Nanobody mutations at a helical site on Cas2

A tyrosine on a helix marks the site where the starting nanobody meets its target, the CRISPR-associated endoribonuclease Cas2 from Peptostreptococcaceae. All structures and binding effects described here are inferred by computation, and none has been measured.

Target sequence: MFVWVIYDIKLNKTRNRVIKQCKKYGLYRVQKSVFFGDIDLKALGSLKVLIRYIIDFKEDSVYVFPMTKKHLDEARFIGLSFDKSLVTGQTESIFF

Starting nanobody: QVKLEESGGGSVQAGGSLRLSCAASGHIPSYSAMGWFRQVPGKEREGVARILPAFGLPWYADSVRDRFTISQDNAKNTVYLQMNSLKLEDTAIYYCTLGDLEKIRYDESHLVWGQGTQVTVSS

Modelled complex:
Amino acid sequence: MFVWVIYDIKLNKTRNRVIKQCKKYGLYRVQKSVFFGDIDLKALGSLKVLIRYIIDFKEDSVYVFPMTKKHLDEARFIGLSFDKSLVTGQTESIFF
Amino acid sequence: QVKLEESGGGSVQAGGSLRLSCAASGHIPSYSAMGWFRQVPGKEREGVARILPAFGLPWYADSVRDRFTISQDNAKNTVYLQMNSLKLEDTAIYYCTLGDLEKIRYDESHLVWGQGTQVTVSS
Repeated sequence: MFVWVIYDIKLNKTRNRVIKQCKKYGLYRVQKSVFFGDIDLKALGSLKVLIRYIIDFKEDSVYVFPMTKKHLDEARFIGLSFDKSLVTGQTESIFF
Repeated sequence: QVKLEESGGGSVQAGGSLRLSCAASGHIPSYSAMGWFRQVPGKEREGVARILPAFGLPWYADSVRDRFTISQDNAKNTVYLQMNSLKLEDTAIYYCTLGDLEKIRYDESHLVWGQGTQVTVSS
């Protein structure tokens, strides 16, 4: 399934731990505070558990948005900030 | 329900070491964090160390990093806190805790608490 992980994390140490886990689970960093990729449901459950463990509930926020293939096919990436090569080999249908 | 059995407290001279143990029993969540808080009488409880046993992922408060080590024995549902280079400031009641990370909200109000174990460090 496709998911977006979007975060606002205060401490650099905490942020780096979340970044490491997102990369470990195969998500691509598409913007400074944004990860996107294809992940199975069990792995997503594990990633959510790890994020809850790592962050400071009072200071940090993390949003996890599922996306259907249909909505991904309709999505438009506008501007120069997105590195399309990160996902071309994984999900070619998301480049329109 | 989850029950926590704590052991290993006591008195030691500054610079010494102690090892705390906490064994969980009952209906243990598949993704639980276990660890210790400590409380000096008249002060708020503070987090000391925790581990996520399913991933072997530790966390330490800055005040104890490099001196304390948390570890696990998953076969026994037990975590250990090795406390080295103990200081007078480490004197407190140490409470074992367990939290269920599959819940939507994870904070101190949702933890299971042990009975507490006194640690006393003397000069």

Numbering runs sequentially along each chain, without an antibody scheme. The tyrosine, target Tyr53, contacts all three binding loops of the nanobody (CDR1 to CDR3), with target Val49, Leu50 and Arg52 alongside. Each candidate is made from, and compared with, the best design so far, and its mutations carry forward only where stated.

(1) Y31D replaces a CDR1 tyrosine resting on target Val49, and L101G removes a CDR3 side chain lying against target Val49, Arg52 and Tyr53. Predicted affinity falls. No reliable pose emerges; both mutations remove nonpolar surface, a plausible cost that cannot be assigned to either alone.

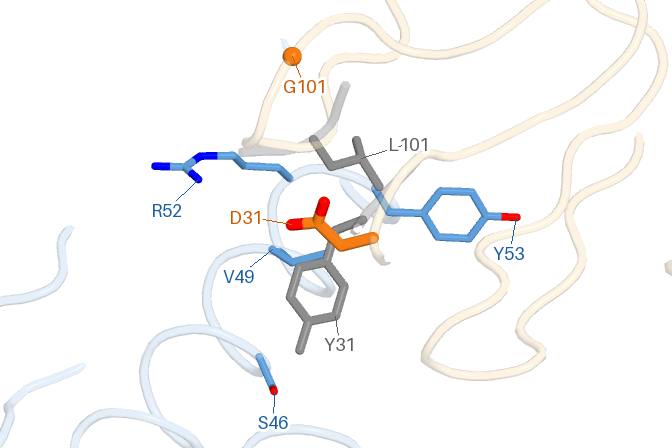
Y31D and L101G overlaid on the earlier pose near target Val49, Arg52 and Tyr53, with old side chains gray, new ones orange and target residues blue. These views use one predicted model apiece and draw its polar contacts as dashes; only those that persist from model to model count as bonds in the text.

(2) F55I and L57F alter CDR2 residues that touch target Leu50 and Tyr53 respectively, while L101D replaces the leucine against target Val49, Arg52 and Tyr53. The result is a predicted loss. The binder's placement becomes uncertain, perhaps because aspartate suits a nonpolar patch poorly, although the reshaped CDR2 may contribute.

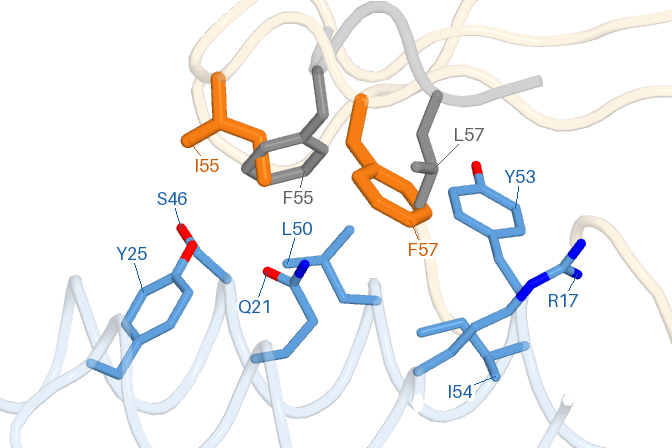
F55I and L57F with target residues including Leu50, Tyr53 and Ile54.

(3) W59M changes a CDR2 tryptophan whose only contact is a backbone hydrogen bond to target Tyr53. Predicted affinity rises, and the mutation is kept. Met59 settles against target Arg17, Tyr53 and Ile54, and binder Arg105 gains contact with target Phe57. In this background, a flexible side chain may fit where the rigid indole does not.

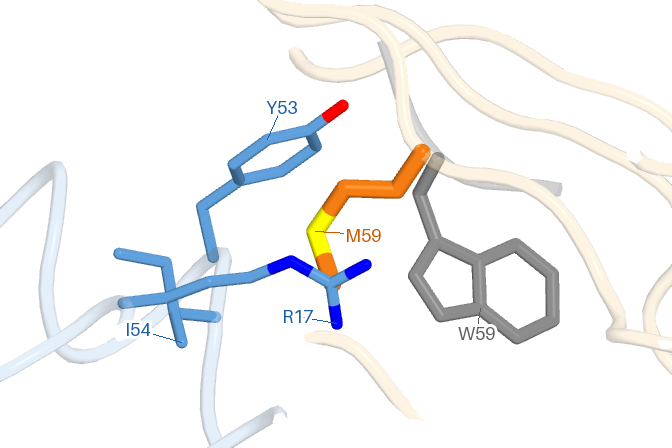
W59M beside target Arg17, Tyr53 and Ile54.

(4) M59W restores tryptophan where methionine touches target Arg17, Tyr53 and Ile54, and R105N shortens the CDR3 residue on target Phe57. Predicted affinity is essentially unchanged. Trp59 makes only its backbone hydrogen bond, Asn105 still meets Phe57, and contacts shift at binder Leu52 and Leu101. Methionine's advantage may therefore depend on the surrounding sequence.

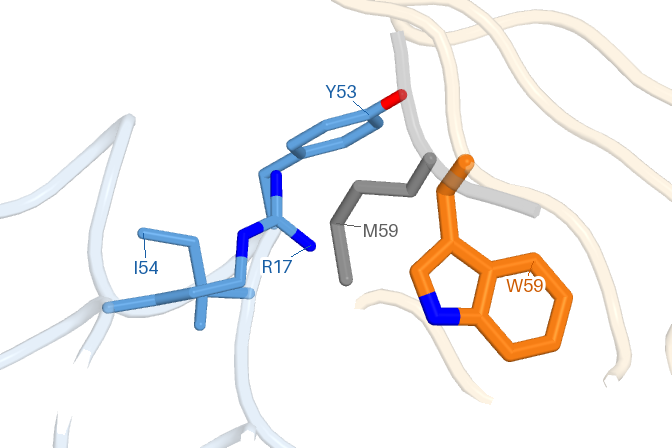
M59W beside target Arg17, Tyr53 and Ile54.

(5) M59W again replaces the methionine against target Arg17, Tyr53 and Ile54, now with R105Y at the target Phe57 contact and L111F at a CDR3 position without a stable contact. This brings a predicted loss. Neither Tyr105 nor Phe111 engages the target steadily. Packing lost at binder positions 59 and 105 may outweigh new contacts from binder Lys103 and Tyr106.

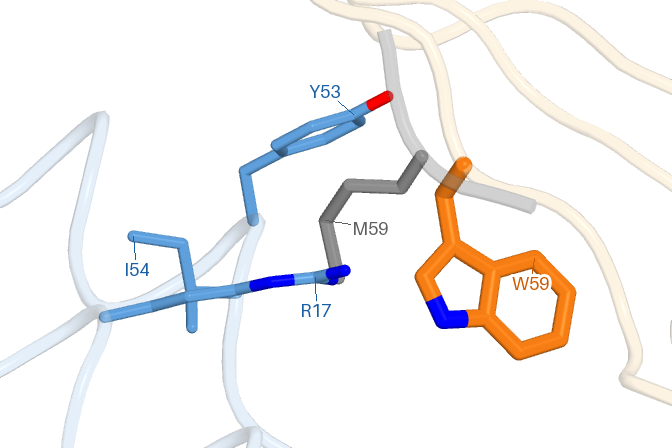
M59W in this candidate, with target Arg17, Tyr53 and Ile54.

(6) R105N alone replaces the arginine lying against target Phe57. Predicted affinity holds level. Asn105 preserves the contact, which suggests that neither arginine's length nor its charge is needed.

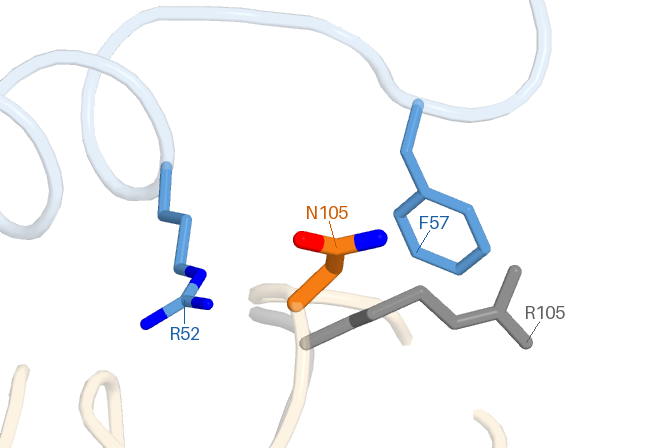
R105N near target Arg52 and Phe57.

(7) I104T changes a CDR3 isoleucine with no lasting target contact, and R105N again changes the arginine on target Phe57. The pair gives a predicted gain and carries forward. Thr104 only grazes target Arg52, but binder Glu102 gains a backbone hydrogen bond to that residue, and binder Asp107 joins Asn105 on Phe57. Binder Leu52 reaches target Val49, while Leu101 gives up its packing against Arg52. Since R105N alone is neutral, threonine appears to make the difference, possibly by letting the loop settle differently.

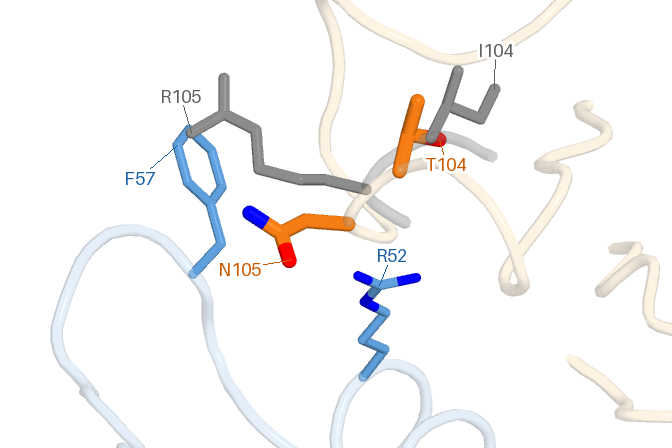
I104T and R105N near target Arg52 and Phe57.

(8) L52D replaces a CDR2 leucine against target Val49 and Tyr53, and D107P replaces the aspartate on target Phe57. Predicted affinity falls sharply, with no dependable pose. Burying a charge is probably costly, and proline could also distort CDR3.

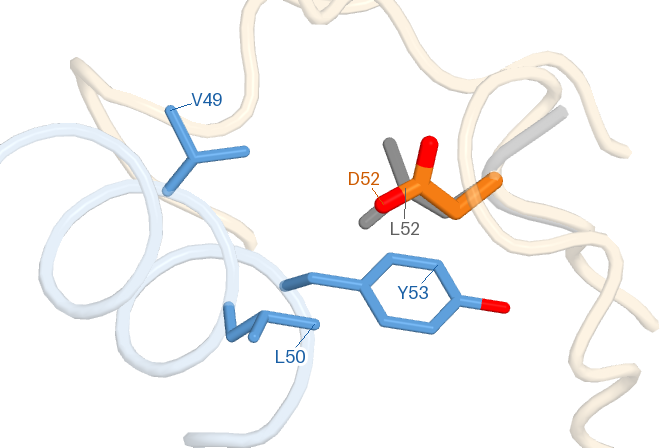
L52D overlaid on the earlier pose, with target Val49, Leu50 and Tyr53.

(9) L101S changes the leucine that covers target Val49 and Tyr53 and makes a backbone hydrogen bond to target Arg52. A predicted loss follows. Ser101 only brushes all three. Together with the glycine and aspartate candidates, this suggests a need for nonpolar bulk here.

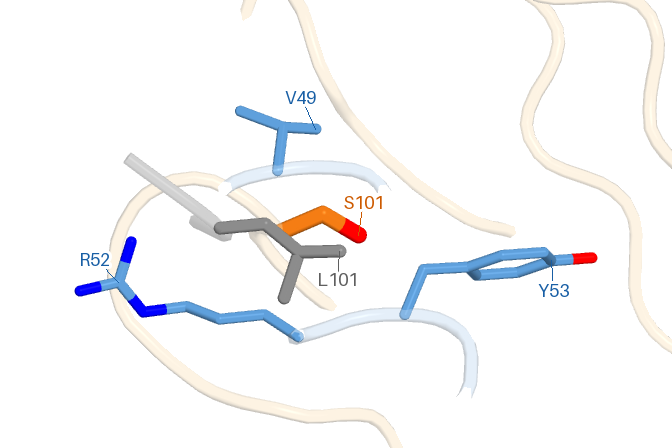
L101S with target Val49, Arg52 and Tyr53.

(10) R50I replaces a CDR2 arginine that lies against target Tyr53 and forms two hydrogen bonds with it, one to the tyrosine's backbone. The predicted loss is large, and the binder cannot be placed reliably. The likely reason is that isoleucine lacks both arginine's reach and its side-chain hydrogen bond donors.

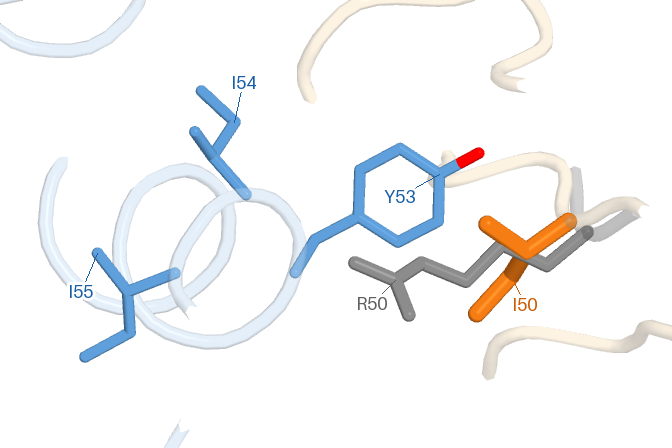
R50I overlaid on the earlier pose, with target Tyr53, Ile54 and Ile55.

(11) L52Y changes the leucine on target Val49 and Tyr53, and F55Y changes the phenylalanine on target Ser46 and Leu50. Predicted affinity falls steeply. No convincing complex forms in the model. A ring at binder position 52 may crowd the helix, or the added hydroxyls may lack partners.

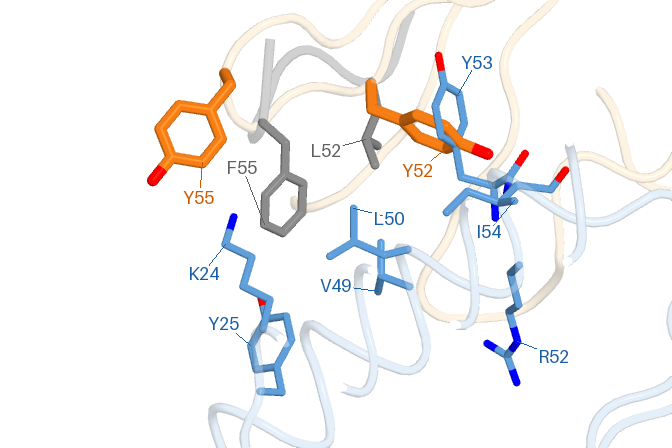
L52Y and F55Y overlaid on the earlier pose, with target residues including Val49, Leu50 and Tyr53.

(12) S30K in CDR1 and G99V and L111F in CDR3 alter residues that make no steady contact with the target. Predicted affinity rises, and all three are kept. The new residues make no such contact either, so contacts do not explain the result. An effect on loop shape is possible, but no single mutation can be credited.

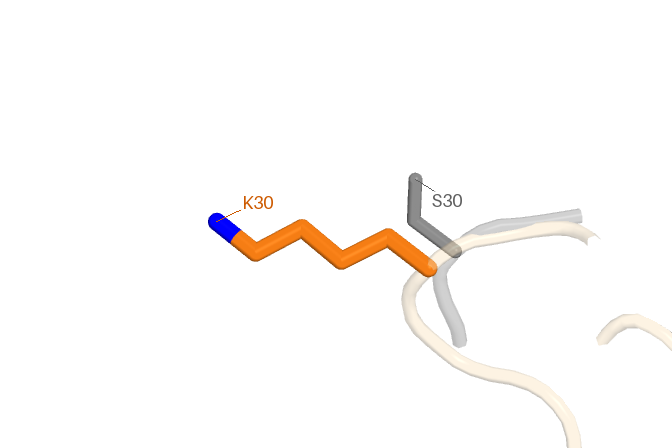
S30K, with no target residue near enough to draw.

(13) A33M enlarges a CDR1 alanine that sits against target Tyr53. The outcome is a large predicted loss. Met33 still touches Tyr53, binder Arg50 gains a hydrogen bond to the backbone of target Ile54, and binder Asp62 forms a salt bridge with target Lys13. The longer side chain may push the binder into a poorer fit despite these additions.

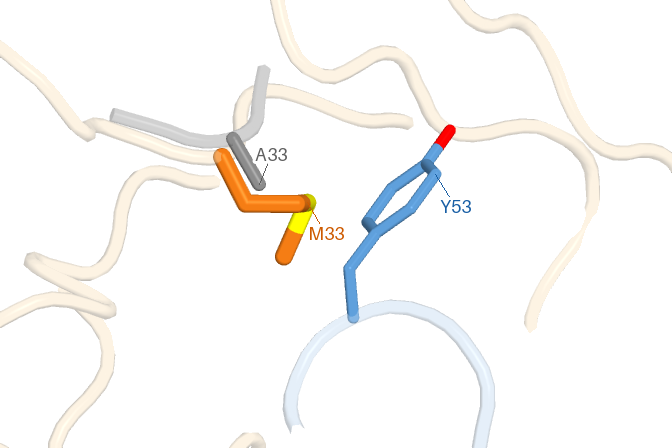
A33M beside target Tyr53.

(14) L57K replaces a leucine on target Tyr53, L101Q replaces another on target Arg52 and Tyr53, and T104D changes the threonine that grazes Arg52. Predicted affinity falls a long way, leaving the pose unresolved. Exchanging two leucines around the tyrosine ring for polar residues is a plausible cause, though the aspartate may also matter.

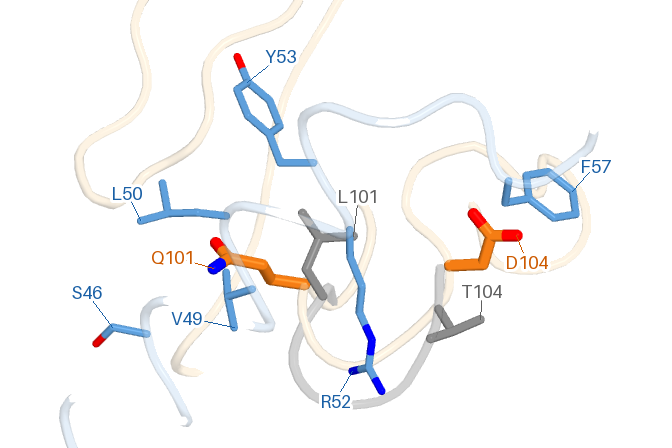
L101Q and T104D overlaid on the earlier pose, with target residues including Arg52, Tyr53 and Phe57.

(15) Y106I changes a CDR3 tyrosine in only glancing contact with target Arg52 and Phe57. A large predicted loss results. Ile106 has no stable target contact, and binder Leu52, Glu102 and Asn105 lose their links to target Val49, Arg52 and Phe57 respectively. The two polar contacts gained in candidate 13 reappear, hinting at a similar shift. The tyrosine may support the loop's shape more than it grips the target.

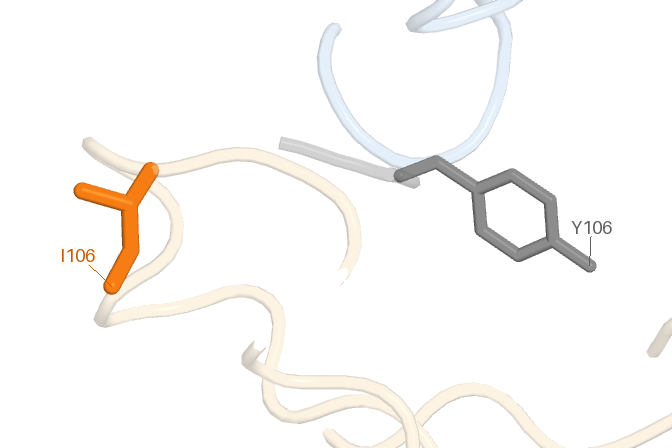
Y106I, with the earlier binder overlaid on the new pose and no target residue near enough to draw.

(16) R50W replaces the arginine hydrogen-bonded to target Tyr53, and P58I replaces a CDR2 proline that just reaches the same residue. Predicted affinity falls sharply, and no trustworthy pose remains. As with isoleucine, tryptophan probably cannot reproduce arginine's bonding, although losing the proline may add to the cost.

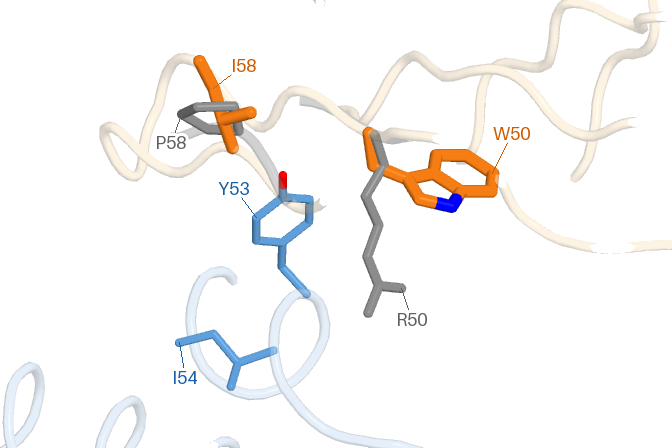
R50W and P58I overlaid on the earlier pose, with target Tyr53 and Ile54.

(17) Y31M exchanges the CDR1 tyrosine resting on target Val49. Predicted affinity stays about the same. Met31 keeps the contact, so nonpolar surface seems sufficient here without a ring or hydroxyl.

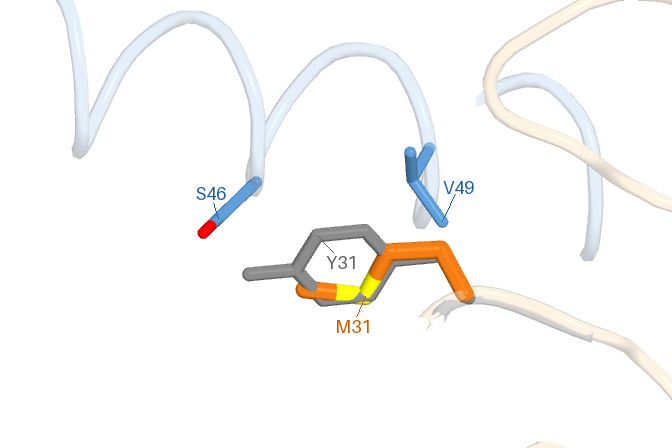
Y31M near target Ser46 and Val49.

(18) Y106F removes the hydroxyl from the tyrosine skimming target Arg52 and Phe57, and D107S shortens the aspartate against Phe57. The predicted loss is large. Phe106 lies against both target residues, but Ser107 and Asn105 no longer hold Phe57, and new polar contacts from binder Asp62 and Lys103 do not compensate. The hydroxyl, the aspartate or both may help organize CDR3.

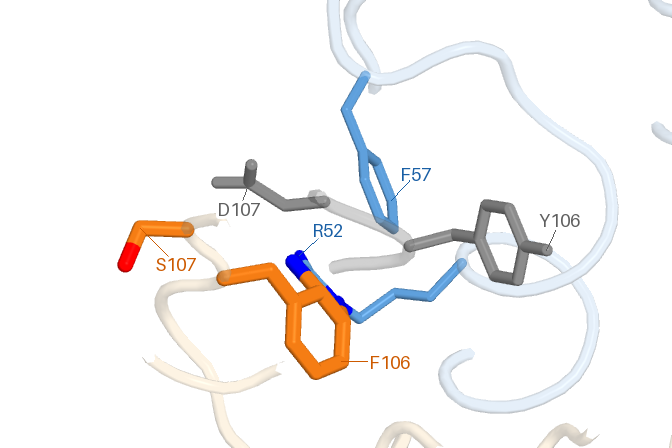
Y106F and D107S near target Arg52 and Phe57, with the earlier binder overlaid on the new pose.

Candidate 12 is the best design overall. It carries S30K, W59M, G99V, I104T, R105N and L111F, and shows a large predicted gain over the start, with a confidently modelled interface.

Final nanobody: QVKLEESGGGSVQAGGSLRLSCAASGHIPKYSAMGWFRQVPGKEREGVARILPAFGLPMYADSVRDRFTISQDNAKNTVYLQMNSLKLEDTAIYYCTLVDLEKTNYDESHFVWGQGTQVTVSS

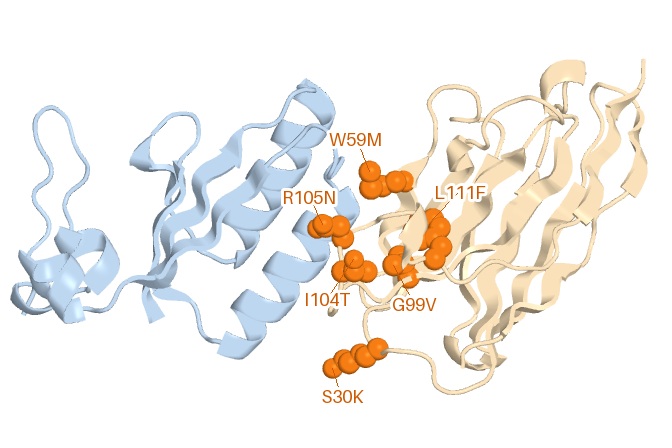
The whole final complex, with the target pale blue, the binder pale orange and side chains that differ from the start as orange spheres.

The predictions favor a binder that closely surrounds target Tyr53. On the binder, that means a small alanine at 33, a hydrogen-bonding arginine at 50, and leucines at 52, 57 and 101, supported by backbone hydrogen bonds from CDR2. Binder Phe55 covers target Ser46 and Leu50, although the evidence for positions 52, 55 and 57 comes only from combined mutations. Methionine at 59 adds packing against target Ile54 and helps in at least one background, while either tyrosine or methionine at 31 serves against target Val49.

Toward target Arg52 and Phe57, the predictions favor a CDR3 with Thr104, Tyr106 and Asp107, a backbone hydrogen bond from Glu102, and asparagine as an acceptable replacement for arginine at 105. Loop residues with little direct contact can still matter greatly. The changes to avoid in the binder are added bulk at 33, hydrophobic replacements for Arg50, small or polar residues in place of the interface leucines, and loss of Tyr106.